The target is bS20, a small, lysine-rich protein of the bacterial ribosome's small subunit, where it binds ribosomal RNA. This version comes from Oscillospiraceae, and the sequence may be one domain of it.

Target sequence: MAAAKNAGPKKRPTPEKRDKTNKIRAARNKATKSALKTAIKKAYVGGTDRVAVIRYAIKRVDQACAKGILHKNNAARKKSQLMKLLNKAS

The site lies mostly on target helices. One stretch runs from K30 to R50 and includes K33, K37, K41 and Y44; the other holds N74, R77, K78, Q81 and L85. It is strongly positive, with a few greasy or aromatic spots at I40, Y44, V45 and L85. The binder is a 94-residue minibinder.

Starting design: DDEDAIFDAADTAESRAEIVAKIAEILEKAGADDFAARVRRVGKEATSYRELKRGVADVMEAYVKKVDDESDDPEEDDRADDVRTEAFEILAEQ

This is the structural model for those sequences.
Amino acid sequence: MAAAKNAGPKKRPTPEKRDKTNKIRAARNKATKSALKTAIKKAYVGGTDRVAVIRYAIKRVDQACAKGILHKNNAARKKSQLMKLLNKAS
Amino acid sequence: DDEDAIFDAADTAESRAEIVAKIAEILEKAGADDFAARVRRVGKEATSYRELKRGVADVMEAYVKKVDDESDDPEEDDRADDVRTEAFEILAEQ
Repeated sequence: MAAAKNAGPKKRPTPEKRDKTNKIRAARNKATKSALKTAIKKAYVGGTDRVAVIRYAIKRVDQACAKGILHKNNAARKKSQLMKLLNKAS
Repeated sequence: DDEDAIFDAADTAESRAEIVAKIAEILEKAGADDFAARVRRVGKEATSYRELKRGVADVMEAYVKKVDDESDDPEEDDRADDVRTEAFEILAEQ
């Protein structure tokens, strides 16, 4: 008989719950973008181990594209540029 | 063929200034005059290609970060990334 404690419209989702989920996703996407930008920077302007660094940057481009963080056309362009750089370094 | 020997012979204040001018113009065309001025300052202070590459790359990272912080438009982020890549390609040619 605990019917009185179910008084109705308080049971809908709260903005705080939605905001927390959005903040977690946004932070994860930002971290992925930051890691990608760092990998690309090291590929172009880093010092040693050019081949390994360039291959890692290519991997990070593919990963960002798979997560939907990077559009397919942008990822293809970035990969093409990194492959050109890899050929030059090899 | 010897990359180190070629870089040593080509690494002059004049060749670094040419690189700086190309990259600063790219930034000015993108409307980023403050960042172009920062690139030119790096060029005045750098004494080697290595110093130039590091300093210019740092400016380009700050430029992309500012665009990302000030805009949610993915097209503006893509354009800023393209500008950064153009600059990096010029740096990598040396």

Every pose and ranking described here was computed by structure prediction; nothing was measured at the bench. The starting design had no pose clear enough to trust, so its contacts can't be described. Each round changed the current lead, meaning the best-ranked design up to that point.

The first round combined I6F on the binder's helix 1 with K65N on helix 4. What I6 and K65 had touched was unknown. The pair made a better predicted binder than the start and became the current lead. N65 now hydrogen-bonded to the target's K37, while F6 touched nothing steadily. Swapping a lysine for a neutral polar residue probably eased repulsion from this positive surface.

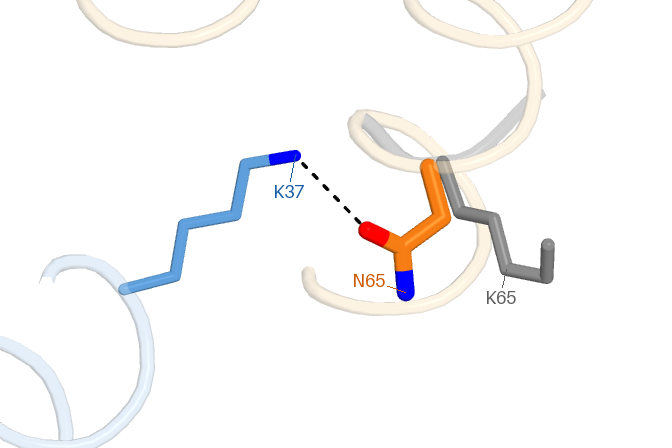
K65N on the binder, with the target's K37; the old side chain is gray, the new one orange and the target's residues blue. In every panel, a dashed line is a polar contact in that particular model; some don't hold up in repeat predictions, and the text doesn't count them.

Next came D82Y+F88N, both on helix 5. In the lead, D82 formed a salt bridge with the target's R77, and F88 packed against K41 and Y44. The double mutant was a far poorer predicted binder, and the lead stayed put. No reliable pose remained to show what the new residues did. The likely cost was a negative charge facing an arginine and a greasy side chain facing Y44, though the two can't be separated.

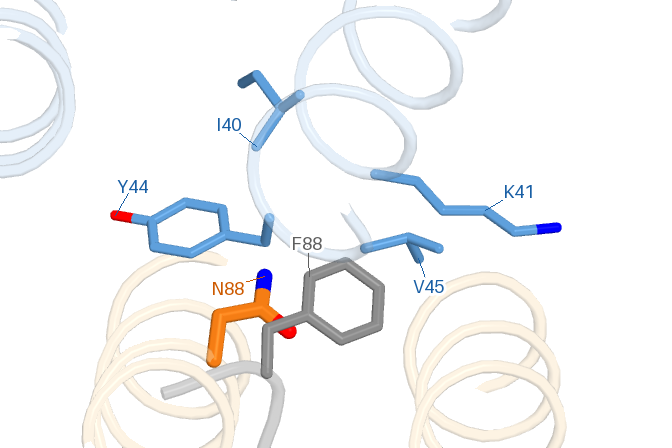
F88N on the binder, with the target's I40, K41, Y44 and V45.

Four helix 5 substitutions followed: D77F+R84Q+F88M+E89S. D77 had a salt bridge with K33, R84 packed on K37 and hydrogen-bonded to its backbone, F88 covered K41 and Y44, and E89 also packed on Y44. Together they gave a far poorer predicted binder, again without a dependable pose, so the lead was unchanged. The set removed two acids from a basic surface, which plausibly hurt, but no single change can be blamed.

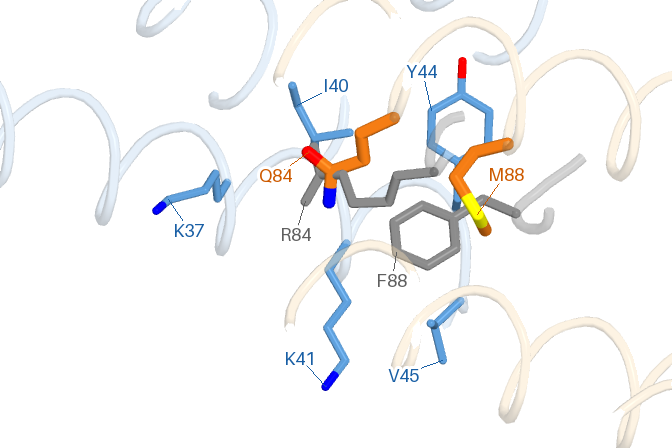
R84Q and F88M on the binder, with the target's K37, I40, K41, Y44 and V45.

The next round tried D1N+K29R+K44R+A92V. The first three positions had no steady contact with the target; A92, near the end of helix 5, only grazed Y44. This was a better predicted binder, and all four substitutions were carried forward. V92 now packed on Y44, as its larger hydrophobic side chain would suggest. Elsewhere, D77 added a salt bridge with K37 and E89 a hydrogen bond to Y44, while V64 lost its packing on K37.

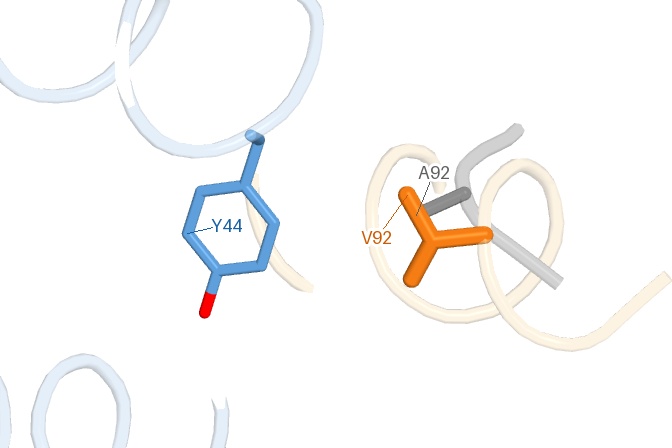
A92V on the binder, with the target's Y44.

Then came E61H+D77Q+R84K+F88L. E61, on helix 4, packed on K41; D77 bridged K33 and K37; R84 and F88 held their earlier contacts with K37, and with K41 and Y44. The result was a far poorer predicted binder with no usable pose, and the lead stood. Losing two acids beside lysines may have mattered, but the round doesn't show which of the four changes did the damage.

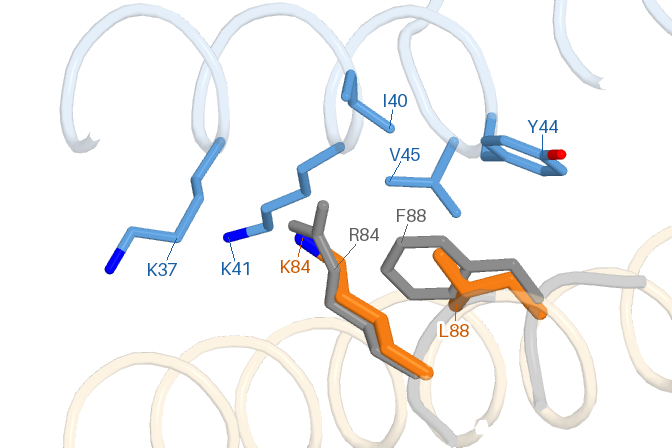
R84K and F88L on the binder, with the target's K37, I40, K41, Y44 and V45.

A57L+D68A+F88Q came next. On helix 4, A57 packed on V45, and D68 formed salt bridges with K30, K33 and K37; F88 still sat on K41 and Y44. The trio ranked as a far poorer predicted binder, so it was dropped. With the pose lost, the reason is a guess, but alanine can't supply the charge that D68 offered to three lysines.

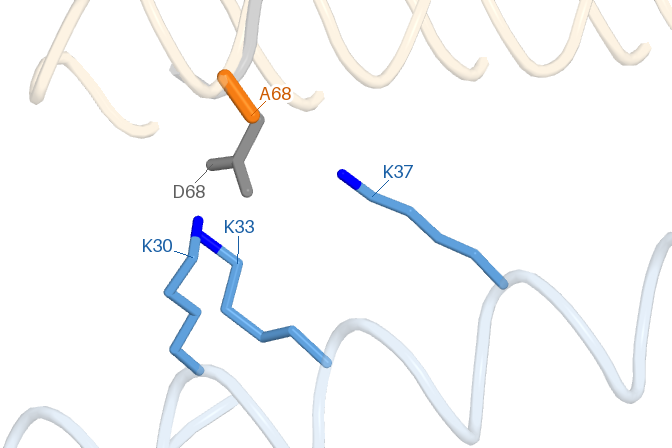
D68A on the binder, laid onto the earlier design's pose, with the target's K30, K33 and K37.

Position 68 changed again in A57Q+D68F+D81I+E89D. Besides the contacts of A57 and D68 just described, D81 had a salt bridge with K78, and E89 packed on and hydrogen-bonded to Y44. This too was a far poorer predicted binder, with no clear pose, and the lead held. Two of the substitutions put hydrophobic side chains where acids had faced lysines, a likely though unproven cause.

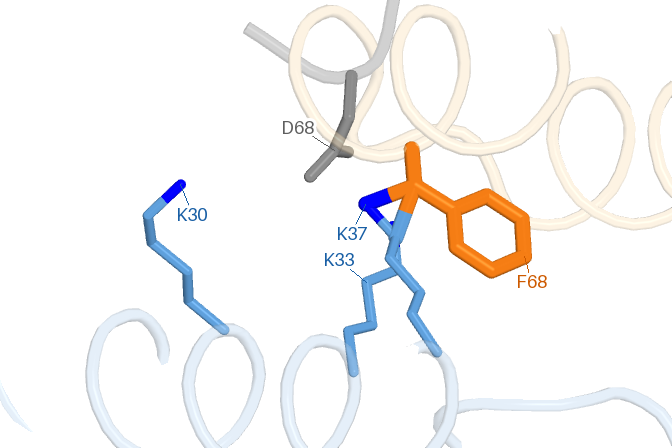
D68F on the binder, with the target's K30, K33 and K37.

A smaller set followed: A5E+R84F. A5 had no steady target contact, while R84 packed on K37 and hydrogen-bonded to its backbone. The pair was a poorer predicted binder, though not drastically so, and was not kept. Here the pose survived. F84 packed on I40 instead, E61 gained a hydrogen bond to T38 and a salt bridge with K41, and V64 packed on K37, but E89 lost its hydrogen bond to Y44. Phenylalanine's side chain can't form the hydrogen bond that arginine made, which may explain the drop.

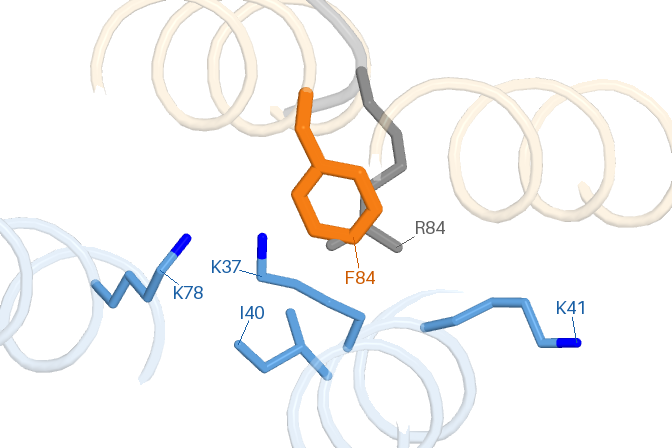
R84F on the binder, with the target's K37, I40, K41 and K78.

D68Y+E93H was the next pair. D68 still bridged K30, K33 and K37, whereas E93 had no steady contact. It proved a far poorer predicted binder, and the lead remained. No firm pose was left, but since only D68 had been touching the target, the loss of its negative charge is the likelier culprit.

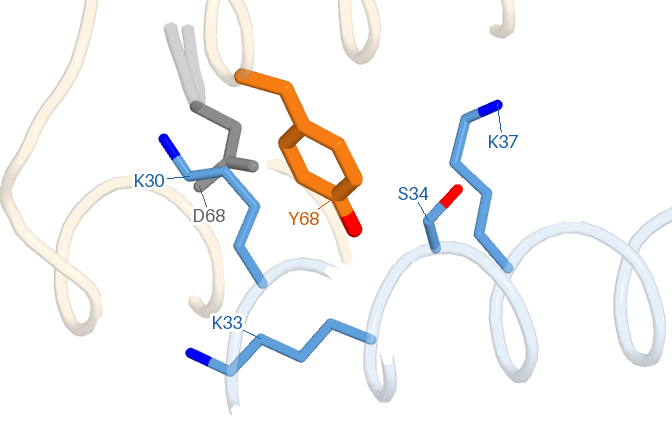
D68Y on the binder, with the target's K30, K33, S34 and K37.

In D69N+F88R+E89Q, D69 had a salt bridge with K30, F88 packed on K41 and Y44, and E89 packed on and hydrogen-bonded to Y44. The combination was a far poorer predicted binder, without a convincing pose, and the lead didn't move. All three substitutions made the binder more positive or less negative, a poor match for so basic a target.

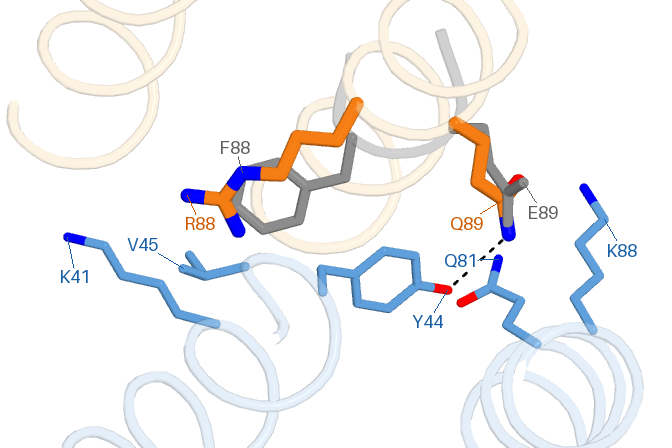
F88R and E89Q on the binder, with the target's K41, Y44, V45, Q81 and K88.

The following round was V64A+D77Q+F88L. V64 touched K37 only lightly, D77 bridged K33 and K37, and F88 packed on K41 and Y44. This was a far better predicted binder and became the new lead with all three substitutions. A64 packed on K37, Q77 hydrogen-bonded to K33, and L88 kept Y44 but not K41. Nearby, A57 now packed on K41, and E61 gained a hydrogen bond to T38 and a salt bridge with K41. Smaller side chains at 64 and 88 may have allowed a closer fit. D77Q and F88L had also appeared in the failed set with E61H and R84K, so their effect seems to depend on their partners.

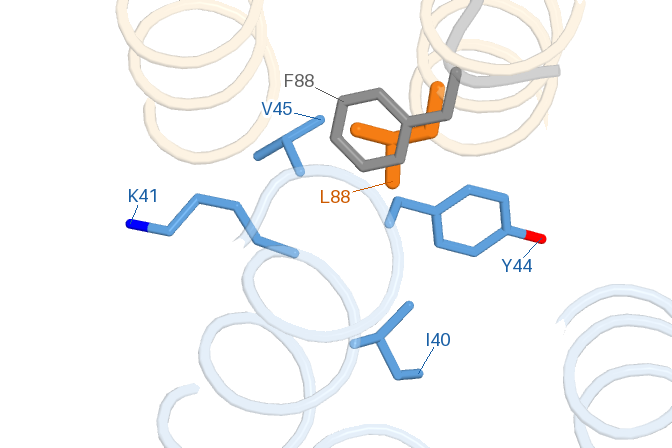
F88L on the binder, with the target's I40, K41, Y44 and V45.

A5E returned in A5E+K53A+T85I. A5 touched nothing steadily, K53 packed on V45, and T85 made faint contact with Y44 and Q81. The trio was a better predicted binder and was carried forward. A53 kept only a light touch on V45, and I85 added a light one on I40. D68 regained its salt bridge with K33, R84 no longer sat near the like-charged K78, and V92 lost its packing on L85. Isoleucine's greasier side chain may suit I40, but such small shifts don't fully explain the gain.

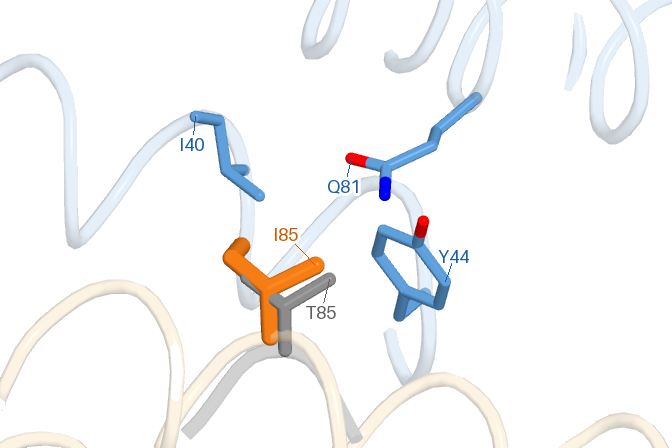
T85I on the binder, with the target's I40, Y44 and Q81.

D68Q+E89V tested two acids at once. D68 bridged K33 and K37, and E89 packed on and hydrogen-bonded to Y44. The pair was a far poorer predicted binder, its pose unresolved, and the lead stood. Glutamine is polar but uncharged, which suggests that polarity alone isn't enough at 68, although E89V may share the blame.

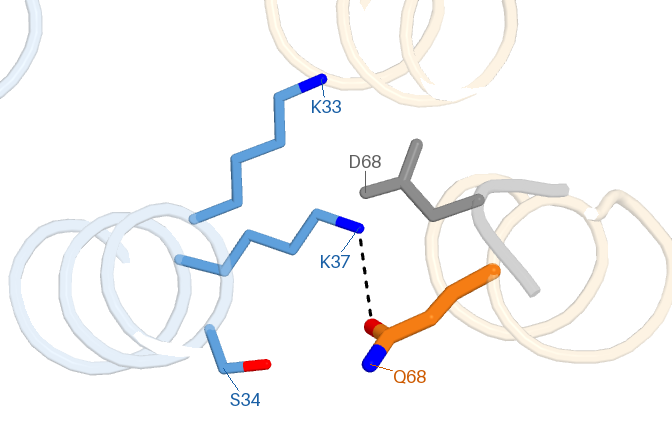
D68Q on the binder, with the target's K33, S34 and K37.

Next was D81W+V92Y, replacing an acid that bridged K78 and a valine that packed on Y44. It came out a far poorer predicted binder, and neither change was kept. Without a trustworthy pose the cause stays open; tryptophan is bulky and lacks the charge that had paired with K78.

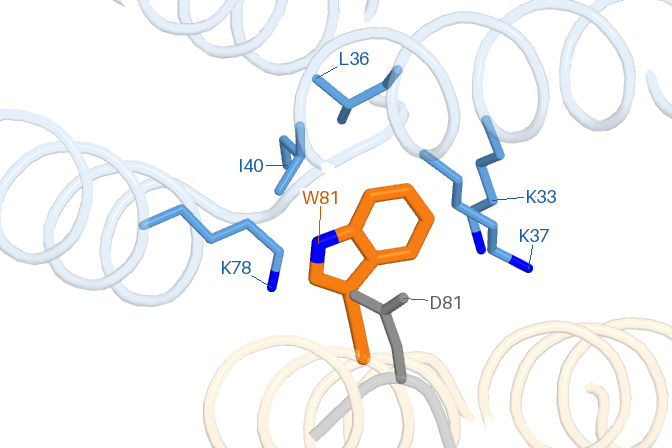
D81W on the binder, with the target's K33, L36, K37, I40 and K78.

D58L+L88M altered one residue on each main helix. D58 had a salt bridge with K41, and L88 packed on Y44. The pair was a far poorer predicted binder with no clear pose, so the lead was kept. Leucine can't replace the charge at 58, while methionine is still hydrophobic, so the lost salt bridge is the more natural suspect.

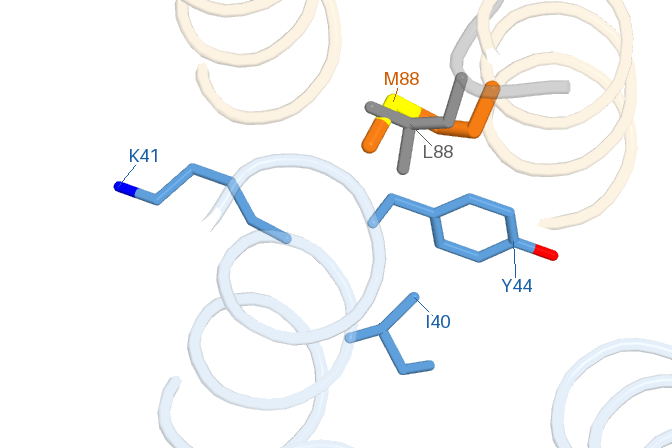
L88M on the binder, with the target's I40, K41 and Y44.

Last came A53Y+D58Y+D69A+D81V. A53 lightly touched V45, D58 bridged K41, D69 just reached K30, and D81 bridged K78. The set was a far poorer predicted binder, again with no dependable pose. It stripped three negative charges from a surface facing lysines, the likeliest problem, though the bulk of Y53 could also have contributed.

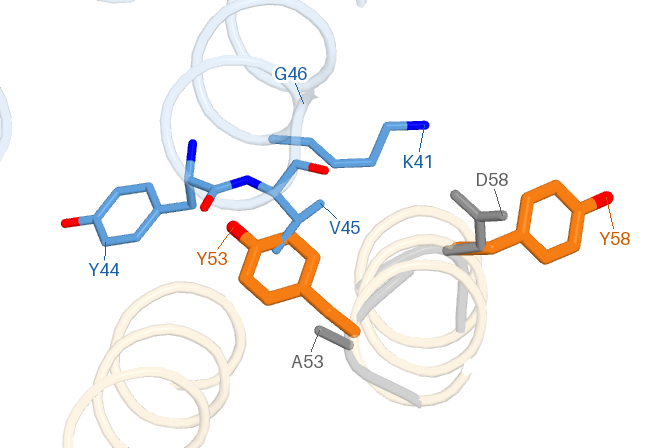
A53Y and D58Y on the binder, laid onto the earlier design's pose, with the target's K41, Y44, V45 and G46.

The overall best was therefore the design from the A5E+K53A+T85I round, a far better predicted binder than the start and one with a confident modelled interface.

Final design: NDEDEFFDAADTAESRAEIVAKIAEILERAGADDFAARVRRVGREATSYRELARGVADVMEAYANKVDDESDDPEEQDRADDVRIEALEILVEQ

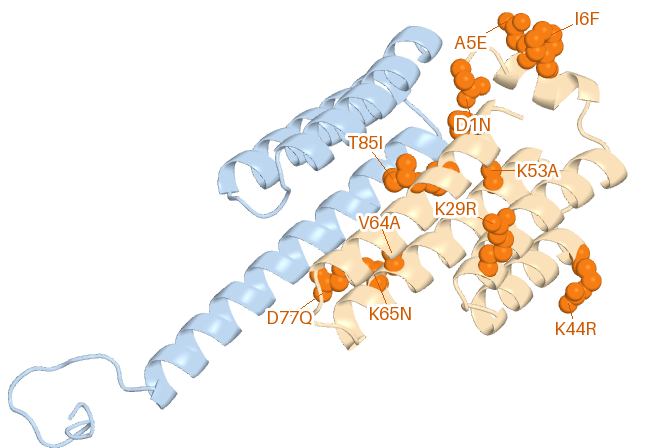
The whole final complex, with the target in pale blue, the binder in pale orange and the side chains that differ from the start as orange spheres.

What the predictions favor, above all, is negative charge set against this target's lysines and arginines. On helix 4, D58 and E61 pair with K41, and D68 with K33 and K37; on helix 5, D81 pairs with K78 and D82 with R77. Every round that replaced any of these acids ranked far worse, although always alongside other changes. The case is strongest at 68, where alanine, phenylalanine, tyrosine and glutamine all failed. Position 77 is more forgiving: glutamine worked there in one combination and failed in another.

The second need is a modest hydrophobic patch around Y44. L88 and V92 supply it, and E89 adds packing and a hydrogen bond. At 88, polar or charged replacements appeared only in failed sets, and leucine succeeded only with the right partners. Small residues at 57 and 64 pack on K37, K41 and V45, and N65 hydrogen-bonds to K37. R84 is the useful exception to the charge rule, since it reaches K37's backbone; lysine, glutamine and phenylalanine there all came in poorer-ranked designs.

The things to avoid, then, are trading the acids for neutral or greasy residues, adding positive charge near Y44, and changing several contact residues at once, which also makes a failure hard to interpret.